User: The target is recombination endonuclease VII: MTSRRPGTRPCTRCQRNRAERFFTSSRGRVCSTCRKKARSKASHEARVQAAYGLLPGEYDRLFEHQGGRCGICGGTRRQRLSVDHCHRTHLVRGLLCRMCNGRLLTAARDRPEILRAAADYLEDPPAQRHLGPRYHQDKEGHGDPAR
The starting design is a 67-residue minibinder: NEDLEEFKIDAREYKILVVDREGLIEGMEESGDYDEIEYRHLKNQLAEYKEEYEDALELIELEEAQQ

Modelled complex:
């Protein structure tokens, strides 16, 4: 029988001794890891209703409508897709993976014209149009893979 | 271990989002020319992403200890 290490206390859910930082306060009894792991479908539905007004089953219907895939990149994840909303109107738009939601749309500042311009740029890059091919020189000095 | 690999992906992606938000917010604060609603939104996202990052690190630690 070993005593509990200083600065730790047991989580009542997993029974492990956890450092104080894993609890919300000095009075918290369930560690943050167990709180995350205890998330159920019902808990998820409650959260999306509280945050976005989605009724029971509506997240799942939207997920099925999107084929289980991110609404932009089409990718799938073990984790649930994020509910995306317009930051100006607060309207829910769909379900996205965290990178499309958190990086792609943020980088484009939520403006469709920036996304369209980026696609056009990739399809007809001005350097290739005006200068012809030029190649990045990598760390090993290989600029033109075809040459 | 599929669970360990998923937690590692979560940690990596949330770290990226944290760094991106820190950079955006720092730039807004240095310029002083920013929309207050967007600034608050980014600050809230940063706090959320930091928590998710720390939780992912904790899940990795727990899963590796169970090997």
């Amino acid at each position: 029988m070993t005593s509990r290490r200083p600065g730790t206390r047991p989580c009542t859910r997993c029974q492990r001794n956890r450092a104080e930082r894993f609890f919300t306060s000095s009075r918290g009894r369930v560690c943050s890891t167990c709180r995350k792991k205890a998330r159920s479908k019902a808990s998820h539905e409650a959260r999306v209703q509280a945050a976005y007004g989605l009724l029971p089953g509506e997240y799942d219907r939207l997920f099925e409508h999107q084929g289980g895939r991110c609404g932009i990149c089409g990718g799938t994840r073990r984790q649930r897709l994020s509910v995306d909303h317009c930051h100006r109107t607060h309207l829910v738009r769909g379900l996205l993976c965290r990178m499309c939601n958190g990086r792609l749309l943020t980088a484009a500042r939520d403006r469709p014209e920036i996304l369209r311009a980026a696609a056009d740029y990739l399809e007809d890059p001005p350097a290739q149009r005006h200068l012809g091919p030029r190649y990045h020189q990598d760390k090993e000095g290989h600029g033109d893979p075809a040459r | 271990n599929e669970d360990l690999e998923e937690f590692k992906i979560d940690a990596r992606e949330y770290k990226i989002l944290v760094v991106d938000r820190e950079g955006l917010i720092e730039g807004m604060e240095e310029s002083g020319d920013y929309d207050e609603i967007e600034y608050r939104h980014l600050k809230n996202q940063l706090a959320e992403y930091k928590e998710e990052y720390e939780d992912a690190l904790e899940l990795i630690e727990l899963e590796e200890a169970q090997q």
Where does it sit?

Model: Its first helix lies against target loop residues R77, R78 and Q79 and helical residues R98, M99, G102, R103 and T106, a surface rich in positive charge. Its second helix reaches target H87 and F22. All structures and binding changes here are computed predictions, not observations.

User: Binder E13 forms salt bridges with target R77 and R98 and touches M99, while binder E51 has no stable contact. After E13D/E51W, how well does it bind?

Model: Better, by prediction, so this design becomes the parent on which further mutations build. D13 keeps target R98 and M99 but loses R77, and W51 lies against target S40, S43 and R47. The binder shifts, bringing its N1 and D3 to target R16 and its F7 to target T33, while its Y14 loses a hydrogen bond to target R98. The broad tryptophan ring may supply useful packing, though neither mutation is tested alone.

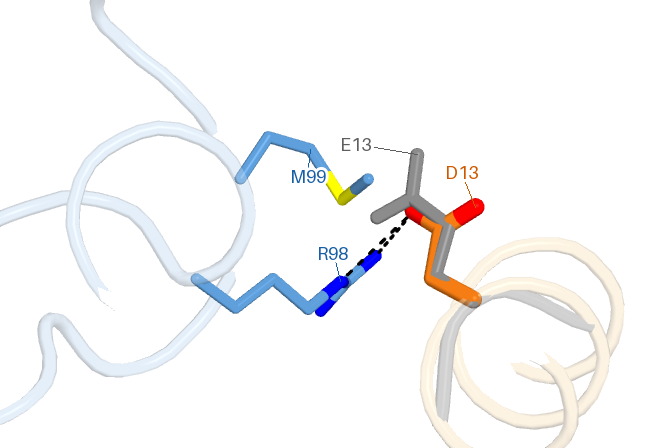
E13D, with the old side chain gray, the new one orange, and target R98 and M99 blue. Dashes in these pictures mark polar contacts in a single prediction; the description keeps to bonds found in a majority of the models.

User: Binder E48 pairs with target R47, beside W51 on target S40, S43 and R47. Does E48F/W51R favor or disfavor complex formation?

Model: It is predicted to disfavor it strongly, so the parent stays. No reliable pose emerges. Removing an acid and adding a positive charge near target R47 plausibly turns attraction into repulsion.

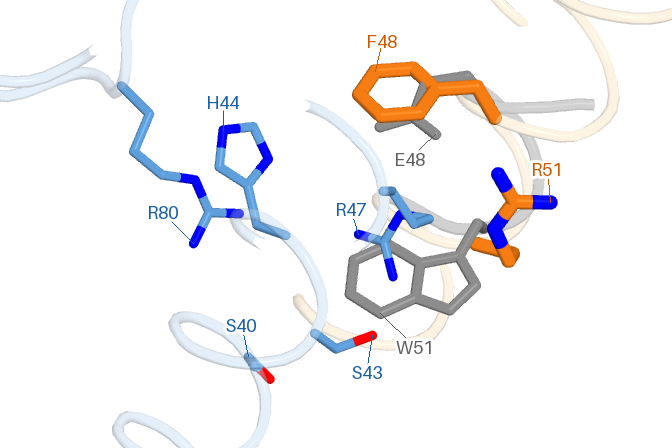
E48F/W51R beside target S40, S43, H44, R47 and R80.

User: Binder D10 forms a salt bridge with target R98, and binder L62 rests against target S32 and K36. How does predicted affinity change with D10E/L62W?

Model: It falls sharply, and both mutations are dropped. The binder cannot be placed with confidence. Both side chains grow, so either might crowd a spot that suits the smaller residue.

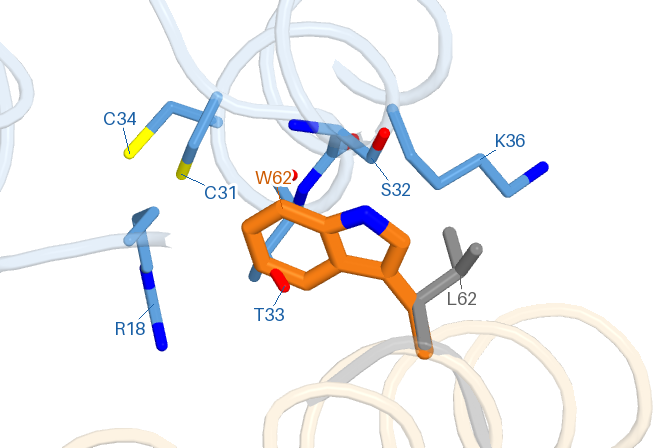
L62W near target S32, T33 and K36.

User: Binder E6 has no steady partner, while binder E63 pairs with target R18 and hydrogen-bonds to T33. True or false: E6Q/E63H would boost affinity.

Model: False; predicted affinity drops far below the parent's. The pose is uncertain, but losing two negative charges against so basic a target is a likely cost.

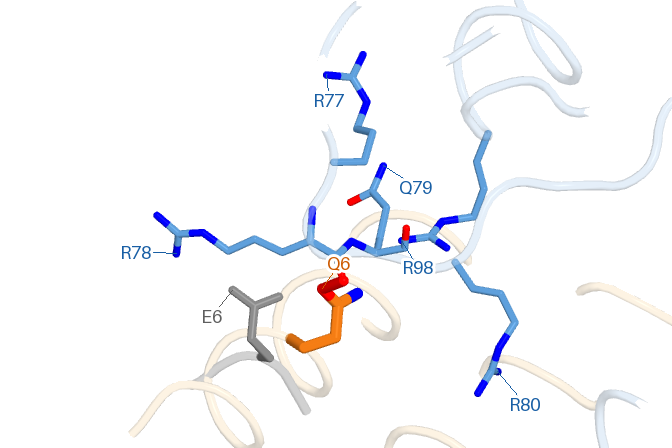
E6Q near target R77, R78 and Q79.

User: Binder E58 lies against target K36 and forms a salt bridge with it. How well does the design bind after E58W?

Model: Less well than the parent, the model predicts. W58 still touches target K36, but the ring apparently cannot make up for the lost charge pair.

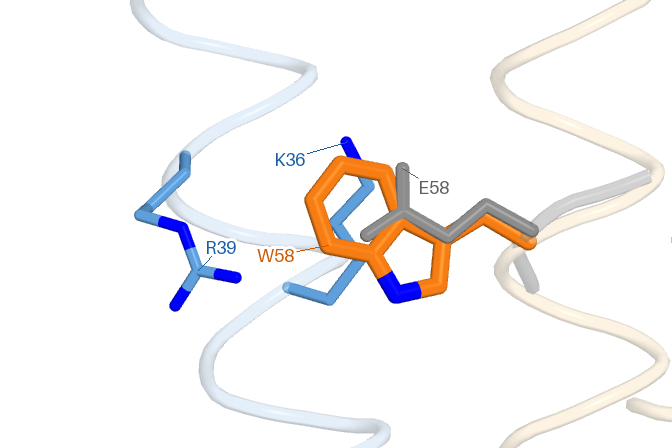
E58W beside target K36 and R39.

User: Is complex formation favored by L62Q, which replaces the leucine against target S32 and K36?

Model: It is disfavored in the prediction, with no dependable pose. Since the design containing W62 also loses ground, this position seems to prefer a moderately sized nonpolar side chain.

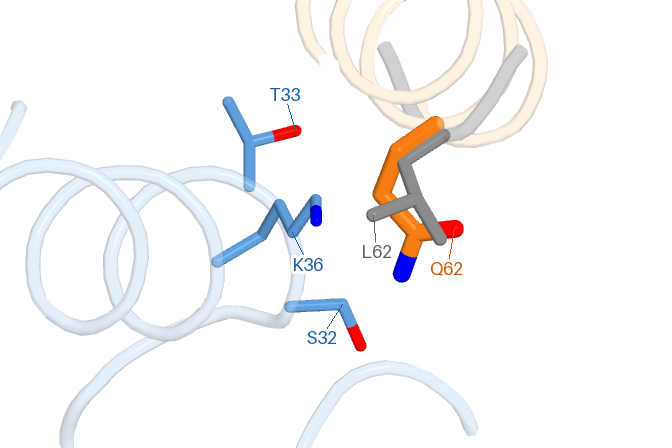
L62Q beside target S32, T33 and K36.

User: Binder Y49 only grazes target G102, and binder E63 holds target R18 and T33. What does Y49L/E63D do to predicted affinity?

Model: It falls, so the parent is kept. The new contacts are unclear. Aspartate keeps the charge but may be too short for these partners, and losing the tyrosine could matter too.

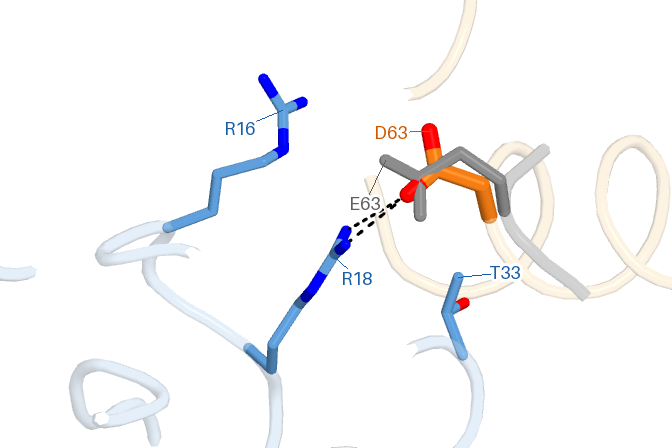
E63D near target R16, R18 and T33.

User: Binder Q66 touches target R18 and F22 and hydrogen-bonds to T33 and the S32 backbone. True or false: Q66E would raise affinity.

Model: False; computed affinity goes down. E66 gains a salt bridge to target R18 and further backbone hydrogen bonds, and binder Y14 regains its bond to target R98. These contacts do not explain the loss.

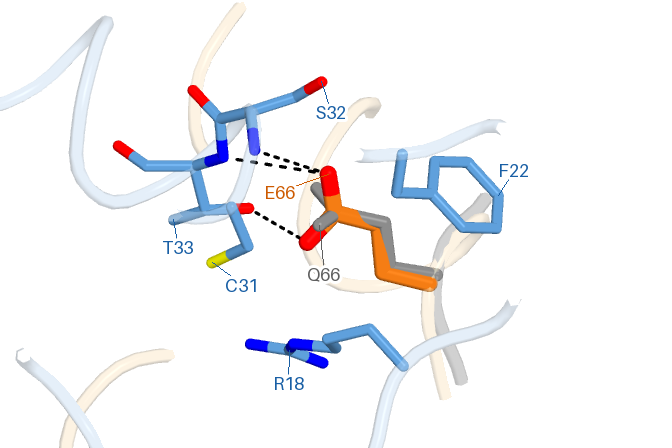
Q66E among target R18, F22, S32 and T33.

User: Binder I9 brushes target R77 and R98, and binder D13 contacts target R98 and M99. Binder R21 hydrogen-bonds to target G102 and T106, and binder W51 covers target S40, S43 and R47. How well does I9V/D13E/R21Y/W51E bind?

Model: It is expected to bind about as well as the parent, which stays. V9 remains peripheral, E13 adds a salt bridge to target R77, and Y21 keeps both hydrogen bonds while lying against target G102 and T106. E51 has no lasting contact. Elsewhere, binder D35 pairs with target R88, while binder E52 loses target R80. The gains may offset the missing tryptophan.

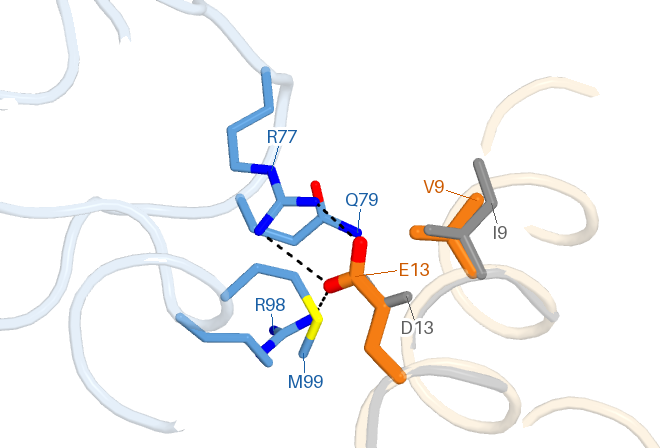
I9V/D13E beside target R77, Q79, R98 and M99.

User: Does E63Q, at the glutamate holding target R18 and T33, favor or disfavor the complex?

Model: It is predicted to disfavor it. Q63 hydrogen-bonds to both partners, but the salt bridge is gone, and binder N1 and D3 lose contacts with target R16. Glutamine is nearly the size of glutamate, which suggests that charge matters here.

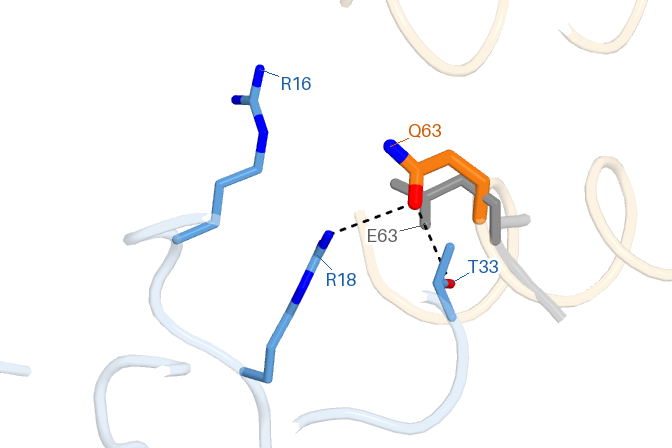
E63Q beside target R16, R18 and T33.

User: Binder I37 just reaches target H87, and binder L59 lies against target K36 and K37. Describe the change in predicted affinity from I37V/L59E.

Model: It falls steeply, leaving no trustworthy pose. An acid near two lysines might look attractive, but leucine probably covers their hydrocarbon stems, a job glutamate does poorly. A contribution from I37V cannot be excluded.

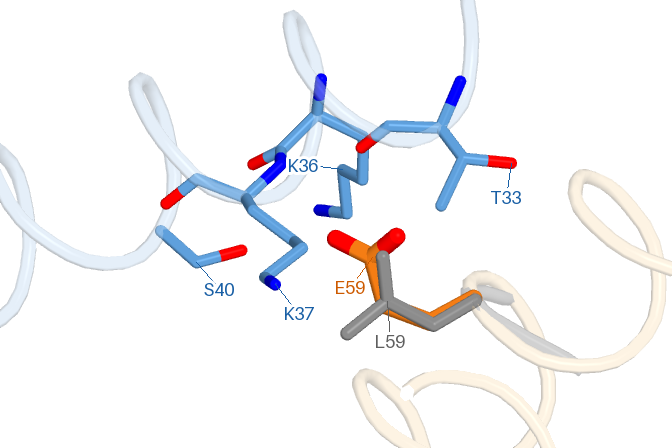
L59E near target T33, K36, K37 and S40.

User: Binder F7 sits on target T33 and K37, while binder R21 hydrogen-bonds to target T106 and the G102 backbone. True or false: F7W/R21F would boost affinity.

Model: True, predicted affinity goes up, and this becomes the parent. W7 keeps the same partners, and F21 rests on target G102 and T106 without the hydrogen bonds. Binder D3 loses target R16 and binder I16 loses target R103, while binder Q66 gains a hydrogen bond to target R18. Added aromatic surface may outweigh the losses, though either ring could be responsible.

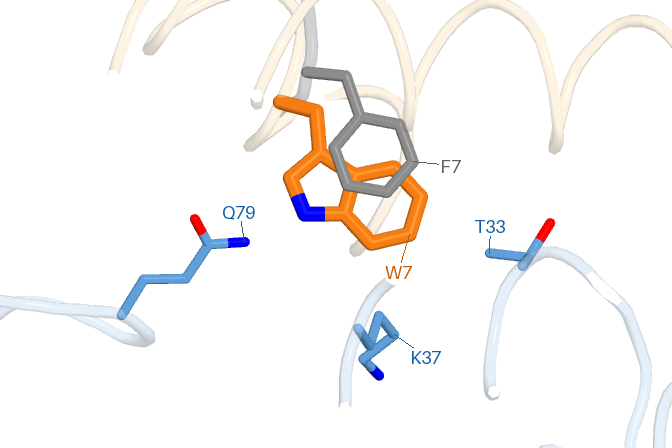
F7W beside target T33, K37 and Q79.

User: Binder D55 forms salt bridges with target K36 and R80 and a hydrogen bond with S40. After D55E, how well does the design bind?

Model: Better, the model predicts, so E55 is carried forward. It keeps target K36 and S40 but gives up R80. The longer side chain may meet its remaining partners with less strain, although the contacts alone do not explain the gain.

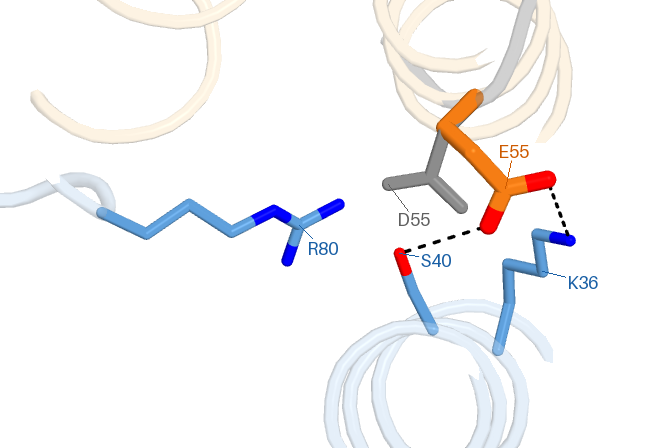
D55E beside target K36, S40 and R80.

User: Binder D13 contacts target R98 and M99, and binder D33, in a loop, has no regular partner. Binder I37 skims target H87, and binder A65 touches target F22. Is complex formation favored by D13E/D33N/I37S/A65E?

Model: It is favored in the prediction, and all four mutations enter the parent. E13 reaches target R77 as well as R98, and S37 hydrogen-bonds to the backbone of target H87. E65 stays on target F22, N33 remains unengaged, and binder Q66 loses its hydrogen bond to target R18. The new polar contacts plausibly help, but their shares cannot be separated.

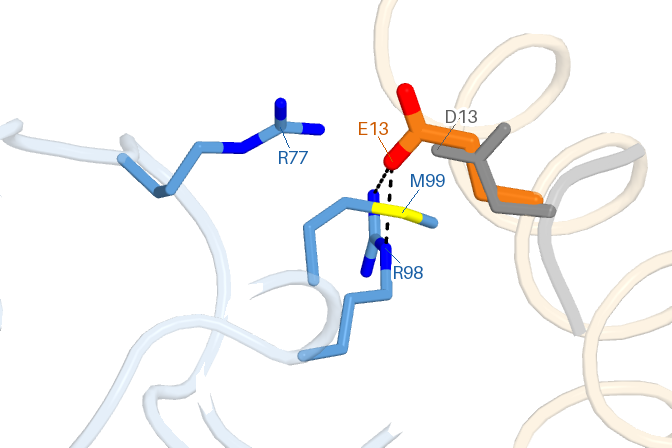
D13E beside target R77, R98 and M99.

User: Binder E55 pairs with target K36 and hydrogen-bonds to S40. How does predicted affinity respond to E55K?

Model: It falls far below the parent's. K55 loses both interactions and puts a positive charge beside target K36, so repulsion is the likely cause. Binder W51 also loses its contacts with target H44 and R80.

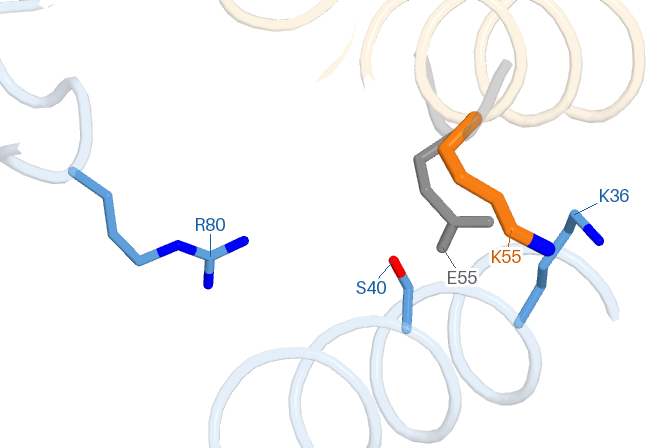
E55K beside target K36, S40 and R80.

User: Binder H41 touches and hydrogen-bonds to target H87, while binder E55 holds target K36 and S40. True or false: H41S/E55W would raise affinity.

Model: False; modelled affinity drops greatly, and no convincing pose is found. Serine may be too short to reach target H87, while tryptophan puts bulk where a charge pair was.

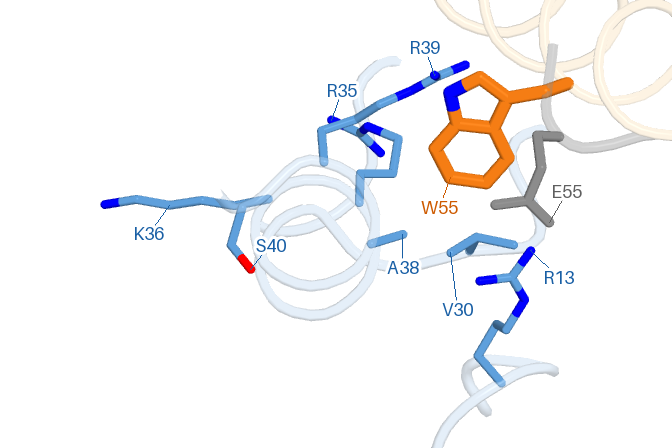
E55W near target R35, K36, R39 and S40.

User: Binder D20 pairs with target R103, and binder W51 now lies among target S43, H44, R47 and R80. How well does D20L/W51E bind?

Model: Far less well than the parent, by prediction, and its placement is unresolved. It presumably sacrifices both a salt bridge and ring packing. W51E also appears in the earlier design that holds level, so it cannot simply take all the blame.

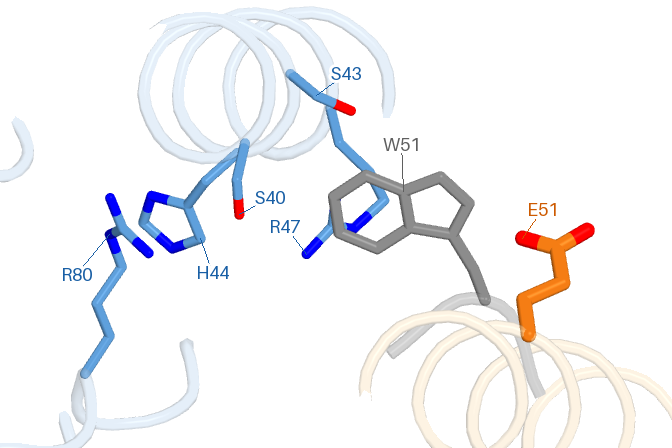
W51E near target S43, H44, R47 and R80.

User: Binder E2 forms a salt bridge with target R78, and binder Q67 lightly brushes target R18. Does E2W/Q67Y favor or disfavor the complex?

Model: It is predicted to disfavor it, so the parent stands. W2 lies against target R78 without the charge pairing, and Y67 finds no stable partner. As with E58W, a ring may be a poor substitute for an acid facing a basic residue, though Y67 could also contribute.

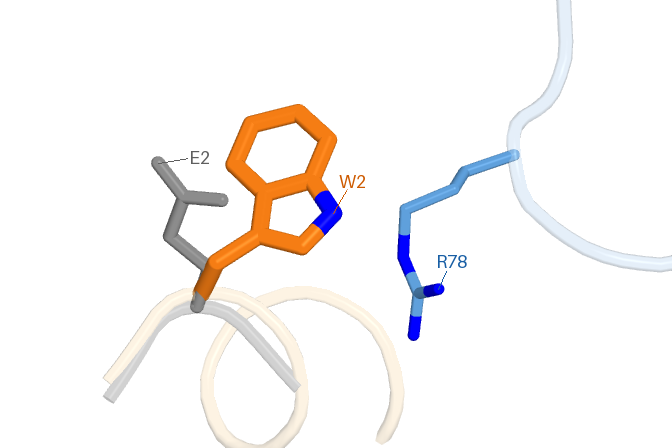
E2W beside target R78.

User: Which design is best overall?

Model: The current parent, which is predicted to bind far better than the start: NEDLEEWKIDAREYKILVVDFEGLIEGMEESGNYDESEYRHLKNQLAEYKWEYEEALELIELEEEQQ
It carries F7W/R21F/D33N/I37S/E51W/D55E/A65E, with position 13 back at glutamate.

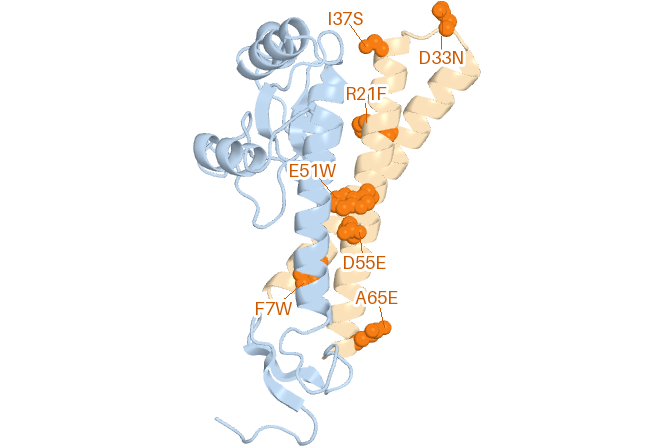
The whole final complex, with the target pale blue, the binder pale orange and side chains that differ from the start as orange spheres.

User: What does this target want from a binder?

Model: The predictions favor acids facing its lysines and arginines. Single mutations give the clearest support to binder E55 and E58 at target K36, and binder E63 at target R18. In the first helix, binder E2, D10, E13 and D20 follow the same pattern across target R77, R78, R98 and R103.

Between these charges, the predictions favor nonpolar packing: binder L59 and L62 around target K36, and binder L17 at target R98 and M99. Aromatic rings appear to suit binder position 7 at target T33 and K37, position 21 at target G102, and position 51 at target H44 and R47, though each arrives alongside other mutations. Neutral polar residues complete the interface, with binder S37 and H41 bonding to target H87 and binder Q66 to target T33.

The predictions argue against a positive charge at binder position 55, trading paired acids for rings or amides, making L59 or L62 polar, and putting an acid at position 66, even though it adds a salt bridge.